The target is a bacterial DUF3990 domain-containing protein, with the sequence: MHHLTTTFVLGYHGCDESVAESLIAGKNFQNSANEYDWLGAGVYFWESNPRRGLEFANEAAKRNGSKIKKPAVIGAVIDLGYCLDLLSSAGVDAVAAAYESFLKLCEKNENRLPRNEVGEDLLLRKLDCAVINHLHYVREISDLAPFDAVRGVFLEGQRIYENSGFRSKTHIQLCVRNHESIKGVFRVPDEHLNAR

The starting design is a 90-residue minibinder: SLRDLRPVFISKDGEIKAMIIYLNEKGKFGFSIEKADGEVLKIEKDSLEDLRKEIGIKLPEFIDKKTAKEQFEEISKLLDEFQRIVELYS

The site centres on the target strand from Lys183 to Phe186. Binder Arg6, in the first strand, and Val8, in the following loop, form backbone hydrogen bonds with target Val185 and Lys183, respectively. Binder Leu5 rests against target Val77, Gly184 and Phe186. The binder's second helix covers target Phe8, Leu10 and Phe186, with a salt bridge from its Glu74 to target Lys183 and a hydrogen bond from its Tyr89 to target Tyr12.

Each round mutates the parent sequence, the best design so far, and is compared with it. All structures and changes in binding are computational predictions, unconfirmed by measurement.

## Round 1: L78D

With L78D, predicted affinity is much lower. Binder Leu78 lies against target Phe8 and Lys183, and the aspartate variant cannot be placed reliably on the target. A likely reason is that a short, charged side chain gives up nonpolar contact and is costly to shield from water.

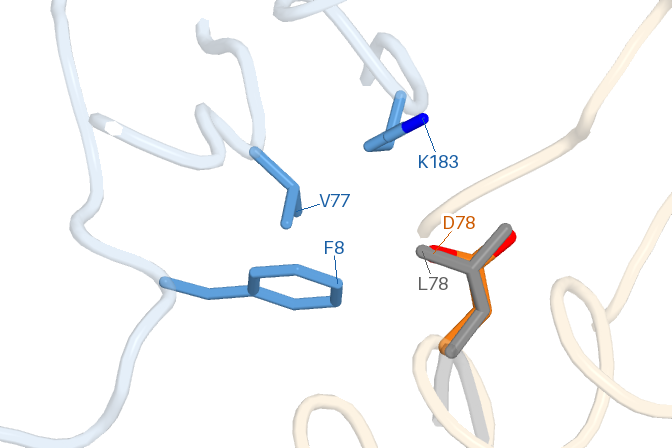
Binder L78D laid onto the parent's pose, with the old side chain gray, the new one orange, and target Phe8, Val77 and Lys183 blue. Each close-up shows one of several predicted models, with close polar atoms joined by dashes; the text goes by what most predictions agree on, which may be fewer bonds.

## Round 2: R6F

R6F ranks far worse. Besides its backbone bond to target Val185, binder Arg6 touches target Ile24. With phenylalanine, no dependable binding geometry emerges, perhaps because a rigid ring fits poorly beside the paired strands.

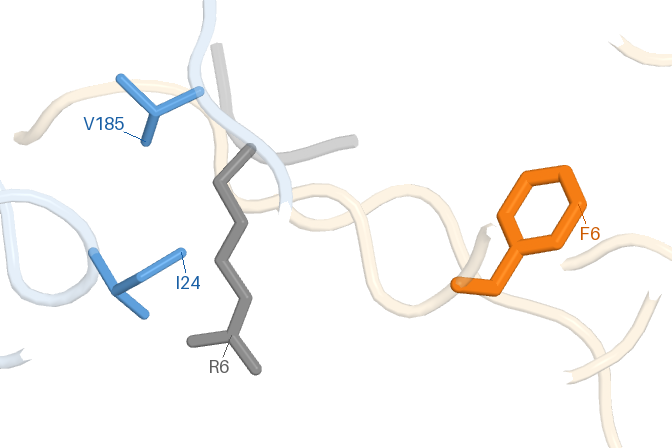
Binder R6F laid onto the parent's pose, with target Ile24 and Val185.

## Round 3: L5P and E74F

Together, L5P and E74F are predicted to be severely damaging, and the binder's placement becomes uncertain. Proline lacks an amide hydrogen and may distort the strand where binder Leu5 meets target Val77 and Phe186. Phenylalanine cannot make binder Glu74's salt bridge to target Lys183. Either change could be responsible.

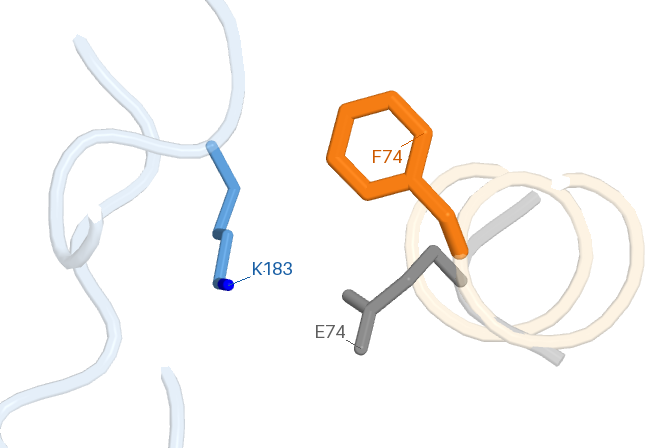
Binder E74F laid onto the parent's pose, beside target Lys183.

## Round 4: R6V and L88N

R6V with L88N is expected to hurt greatly. In the parent, binder Arg6 meets target Ile24 and Val185, while binder Leu88 only grazes target Leu10, Tyr12 and His192. The variant yields no trustworthy complex, so contacts cannot tell us which mutation matters more.

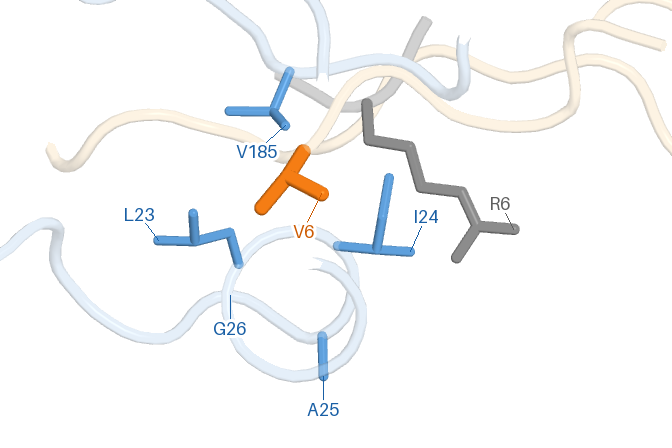
Binder R6V with target Leu23 through Gly26 and Val185.

## Round 5: R3L and V8M

With R3L and V8M, predicted affinity is much higher. Binder Arg3 has no steady partner, whereas Leu3 reaches target Pro189. Binder Met8 keeps valine's backbone bond and its contacts with target Ile182 through Gly184, and extends to Phe29 and Val185. Binder Leu5 also gains contact with target Val185. Broader nonpolar coverage probably explains the gain, though neither mutation is isolated. Both enter the parent sequence.

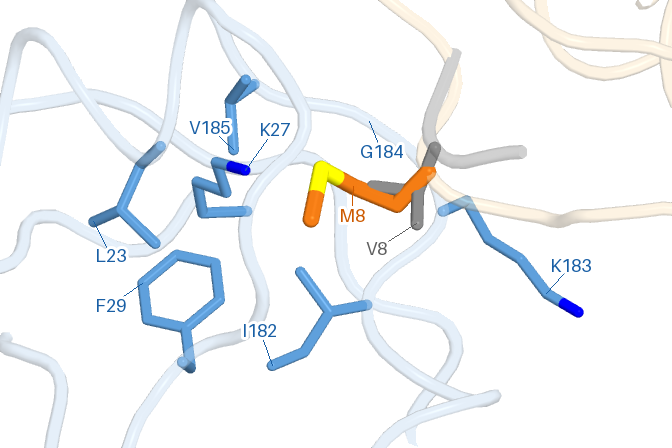
Binder V8M among target residues including Phe29 and Ile182 through Val185.

## Round 6: E74V and I85L

E74V with I85L ranks worse. Binder Val74 merely brushes target Lys183, where glutamate forms a salt bridge, while binder Leu85 retains isoleucine's contacts with target Leu10 and Phe186. The missing charge pair is the more visible explanation, but leucine's different shape may contribute.

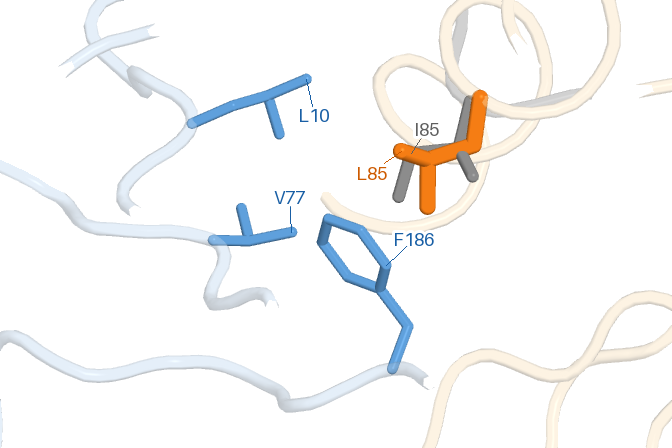
Binder I85L with target Leu10, Val77 and Phe186.

## Round 7: R6L and I85V

The predicted effect of R6L and I85V is strongly negative, and no reliable bound arrangement is found. Valine is a carbon smaller than binder Ile85 and may fill the space at target Leu10 and Phe186 less well. That cannot be separated from the replacement of binder Arg6 beside target Ile24.

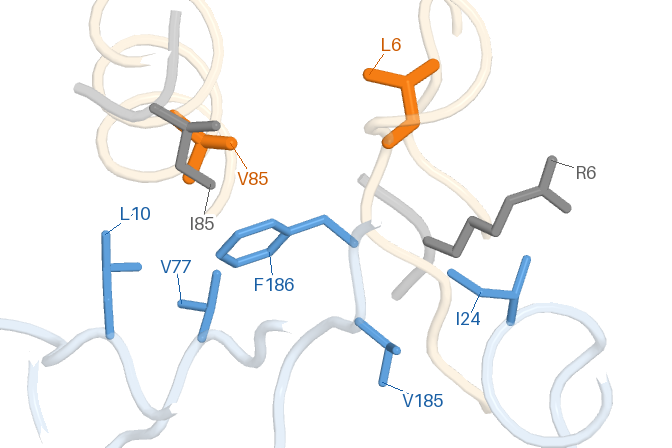
Binder I85V and R6L with target Leu10, Ile24, Val77, Val185 and Phe186.

## Round 8: I85S and Y89I

I85S and Y89I together rank far worse, leaving the binder's position unresolved. Serine offers little nonpolar surface to target Leu10 and Phe186, and isoleucine lacks the hydroxyl that lets binder Tyr89 bond to target Tyr12. Both plausibly loosen the same end of the helix.

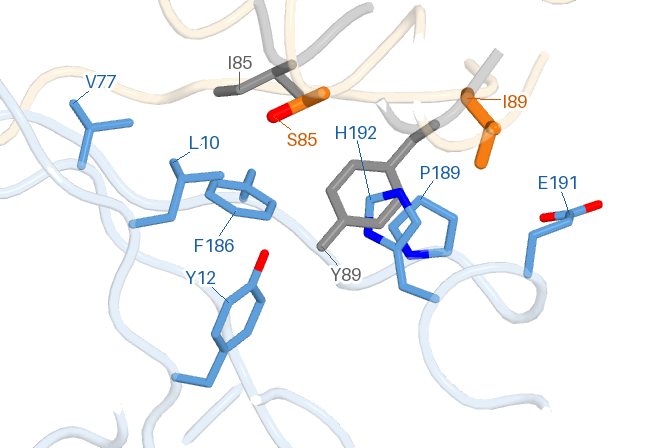
Binder Y89I and I85S with target residues including Leu10, Tyr12, Phe186 and His192.

## Round 9: R6V and Y89V

R6V with Y89V is predicted to be very damaging. Binder Val6 preserves the contact with target Ile24 and the backbone bond to Val185. Binder Val89 touches target Pro189, Glu191 and His192, but loses tyrosine's hydrogen bond to Tyr12 and its contacts with Phe186 and Val188. Binder Leu88 settles against target His192, while binder Leu5 leaves target Val77. The losses point toward position 89 without clearing position 6.

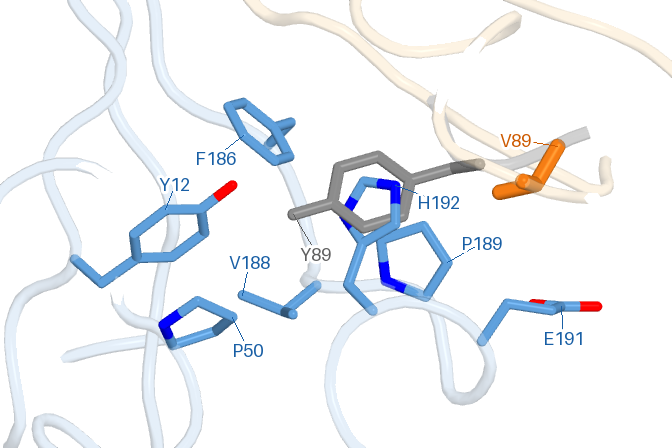
Binder Y89V with target residues including Tyr12, Phe186, Pro189 and His192.

## Round 10: E81A

E81A is expected to help. Binder Ala81 touches target Phe8 and Val77, just as glutamate does, so the contacts alone do not explain the gain. Alanine favors helices and avoids placing a charge against a nonpolar patch, either of which could matter. The mutation joins the parent sequence.

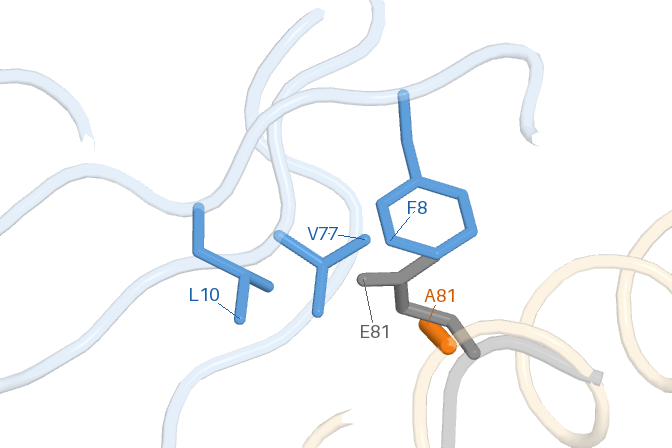
Binder E81A with target Phe8, Leu10 and Val77.

## Round 11: R6I and A81E

For R6I with A81E, predicted affinity is much lower. The binder shifts: its Ile6 lacks the backbone bond to target Val185, and its Leu5 leaves target Val77, Gly184 and Val185. Binder Glu81 touches target Leu10 as well as Phe8 and Val77. Undoing E81A probably accounts for part of the drop, and the disturbed strand may add to it.

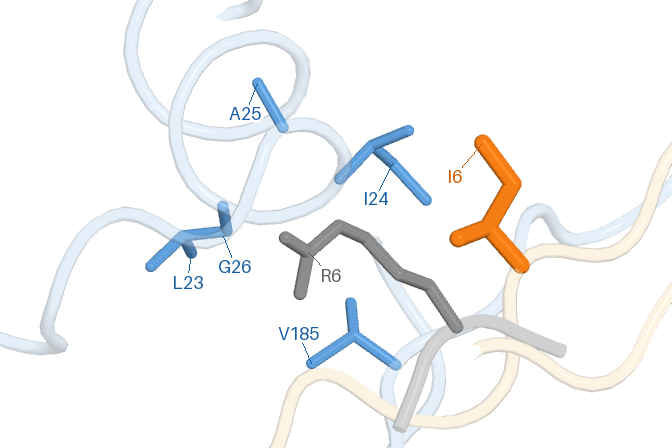
Binder R6I with target Leu23 through Gly26 and Val185.

## Round 12: R52Q and Y89I

R52Q with Y89I ranks far worse. Binder position 52, in the first helix, has no lasting target contact with either side chain. Binder Ile89 meets target Phe186 and Pro189 but gives up Val188, His192 and the hydrogen bond to Tyr12, and the binder moves on the target. Losing tyrosine is the likelier cause, although an indirect effect of R52Q remains possible.

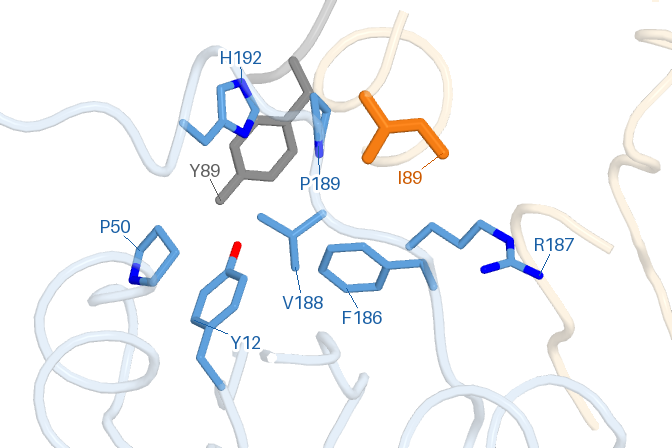
Binder Y89I with target residues including Tyr12, Phe186, Pro189 and His192.

## Round 13: D4E and M8L

The predicted effect of D4E and M8L is positive. Binder Glu4, like aspartate, only skims target Val185 through Arg187. Binder Leu8 loses target Phe29 but keeps Ile182 through Val185 and the backbone bond to Lys183. Nearby, binder Arg6 now touches target Ala25 and hydrogen-bonds to its backbone. This suggests a better-seated strand, though neither mutation can take sole credit. Both pass into the parent sequence.

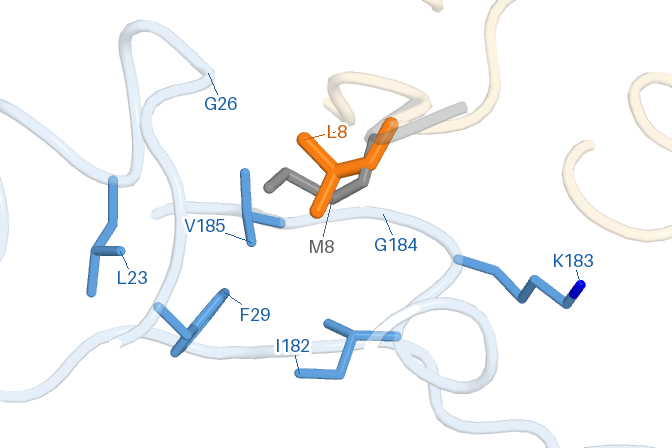
Binder M8L with target residues including Phe29 and Ile182 through Val185.

## Round 14: L5T and A81L

L5T with A81L is expected to hurt badly. Binder Leu5 nestles against target Val77 and Gly184 through Phe186, whereas Thr5 scarcely reaches Lys183 and Gly184. Binder Leu81 adds contact with target Leu10. The binder shifts, gaining hydrogen bonds from its Ser1 and Leu2 to target Arg187 but losing its Leu3 and Arg6 contacts with target Pro189 and Ala25, respectively. A smaller, more polar residue at 5 and extra bulk at 81 could each unseat it.

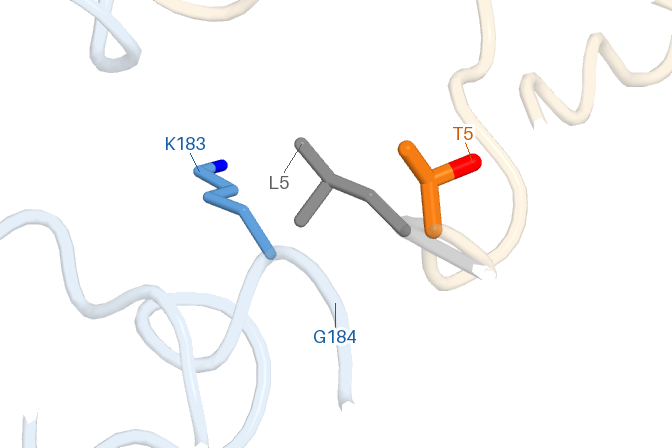
Binder L5T with target Lys183 and Gly184, the parent binder laid onto the new pose.

## Round 15: R6I and L8R

R6I with L8R is predicted to be tolerated, ranking about the same, and the parent sequence is retained. Binder Ile6 exchanges target Ala25 and Gly26 for Ile24 and, unlike in round 11, keeps the backbone bond to Val185. Binder Arg8 preserves leucine's contacts, adds target Gly26 and Phe29, and hydrogen-bonds to the backbone of Leu23 and Lys27. These new bonds may compensate for the one lost at target Ala25.

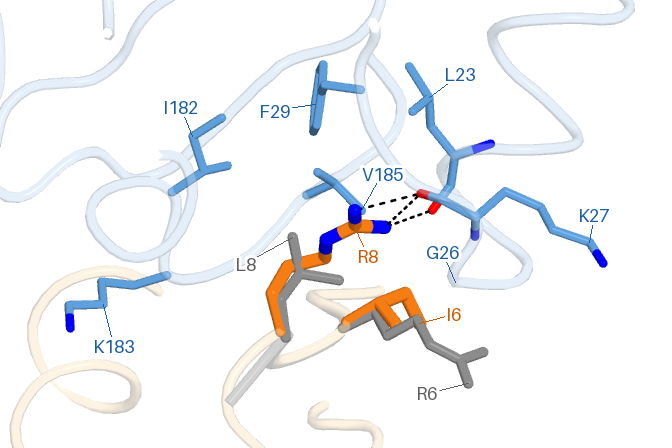
Binder L8R and R6I with target residues including Leu23, Lys27, Phe29 and Val185.

## Round 16: K77I and L78W

With K77I and L78W, predicted affinity is far lower. Binder position 77 has no steady target contact in either this parent or the variant. Binder Trp78 keeps target Val77 and Lys183 and adds Gly184, and binder Phe9 reaches target His179 and Glu180. However, binder Leu5 and Leu8 lose target Val77 and Val185, respectively. The large indole ring may crowd the strand, although K77I could also contribute.

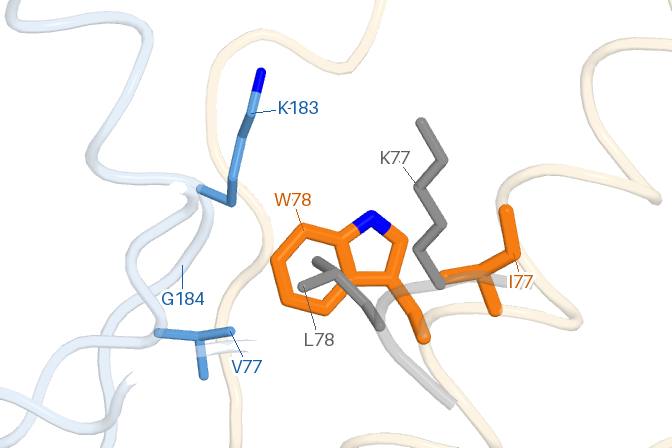
Binder L78W and K77I with target Val77, Lys183 and Gly184.

## Round 17: A81Y and L88S

A81Y with L88S ranks much worse. Binder Tyr81 meets target Phe8 and Val77, as alanine does, while Ser88 retains only a faint touch on target His192. Binder Arg6 moves toward target Ile24, losing Gly26 and its hydrogen bond to Ala25. Bulk at 81 may disturb the fit, or serine may weaken the helix.

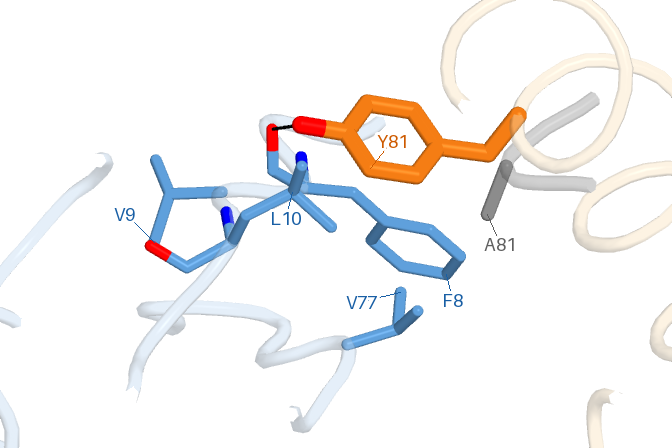
Binder A81Y with target Phe8, Val9, Leu10 and Val77.

## What the predictions favor

The best-ranked design is that of round 13: SLLELRPLFISKDGEIKAMIIYLNEKGKFGFSIEKADGEVLKIEKDSLEDLRKEIGIKLPEFIDKKTAKEQFEEISKLLDAFQRIVELYS

It differs from the start by R3L, D4E, V8L and E81A, its predicted affinity is much higher, and its interface is modelled with confidence.

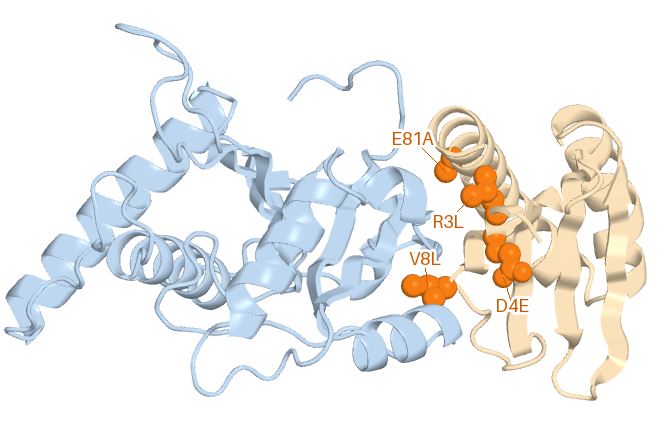
The whole final complex, with the target pale blue, the binder pale orange and side chains that differ from the start as orange spheres.

The predictions favor a binder whose backbone pairs with target Val185 and Lys183 through positions 6 and 8, supported by leucines at 3, 5 and 8. Arginine suits binder position 6, where it can reach the backbone of target Ala25. Its replacement is tolerated only in the variant combining Ile6 with Arg8, which suggests value in an arginine near this stretch of target backbone.

On the binder's helix, they favor acidic Glu74 opposite target Lys183, medium-sized nonpolar Leu78 beside target Val77, and small Ala81 against target Phe8. Binder Ile85 covers target Leu10 and Phe186, while binder Tyr89 offers a ring to target Pro189 and His192 and a hydrogen bond to Tyr12.

The clearest binder substitutions to avoid are aspartate at 78 and phenylalanine at 6, each predicted to be very damaging alone. Paired mutations also argue, less directly, against proline or threonine at 5, loss of the charge at 74, bulk at 78 or 81, smaller residues at 85, and aliphatic replacements for Tyr89.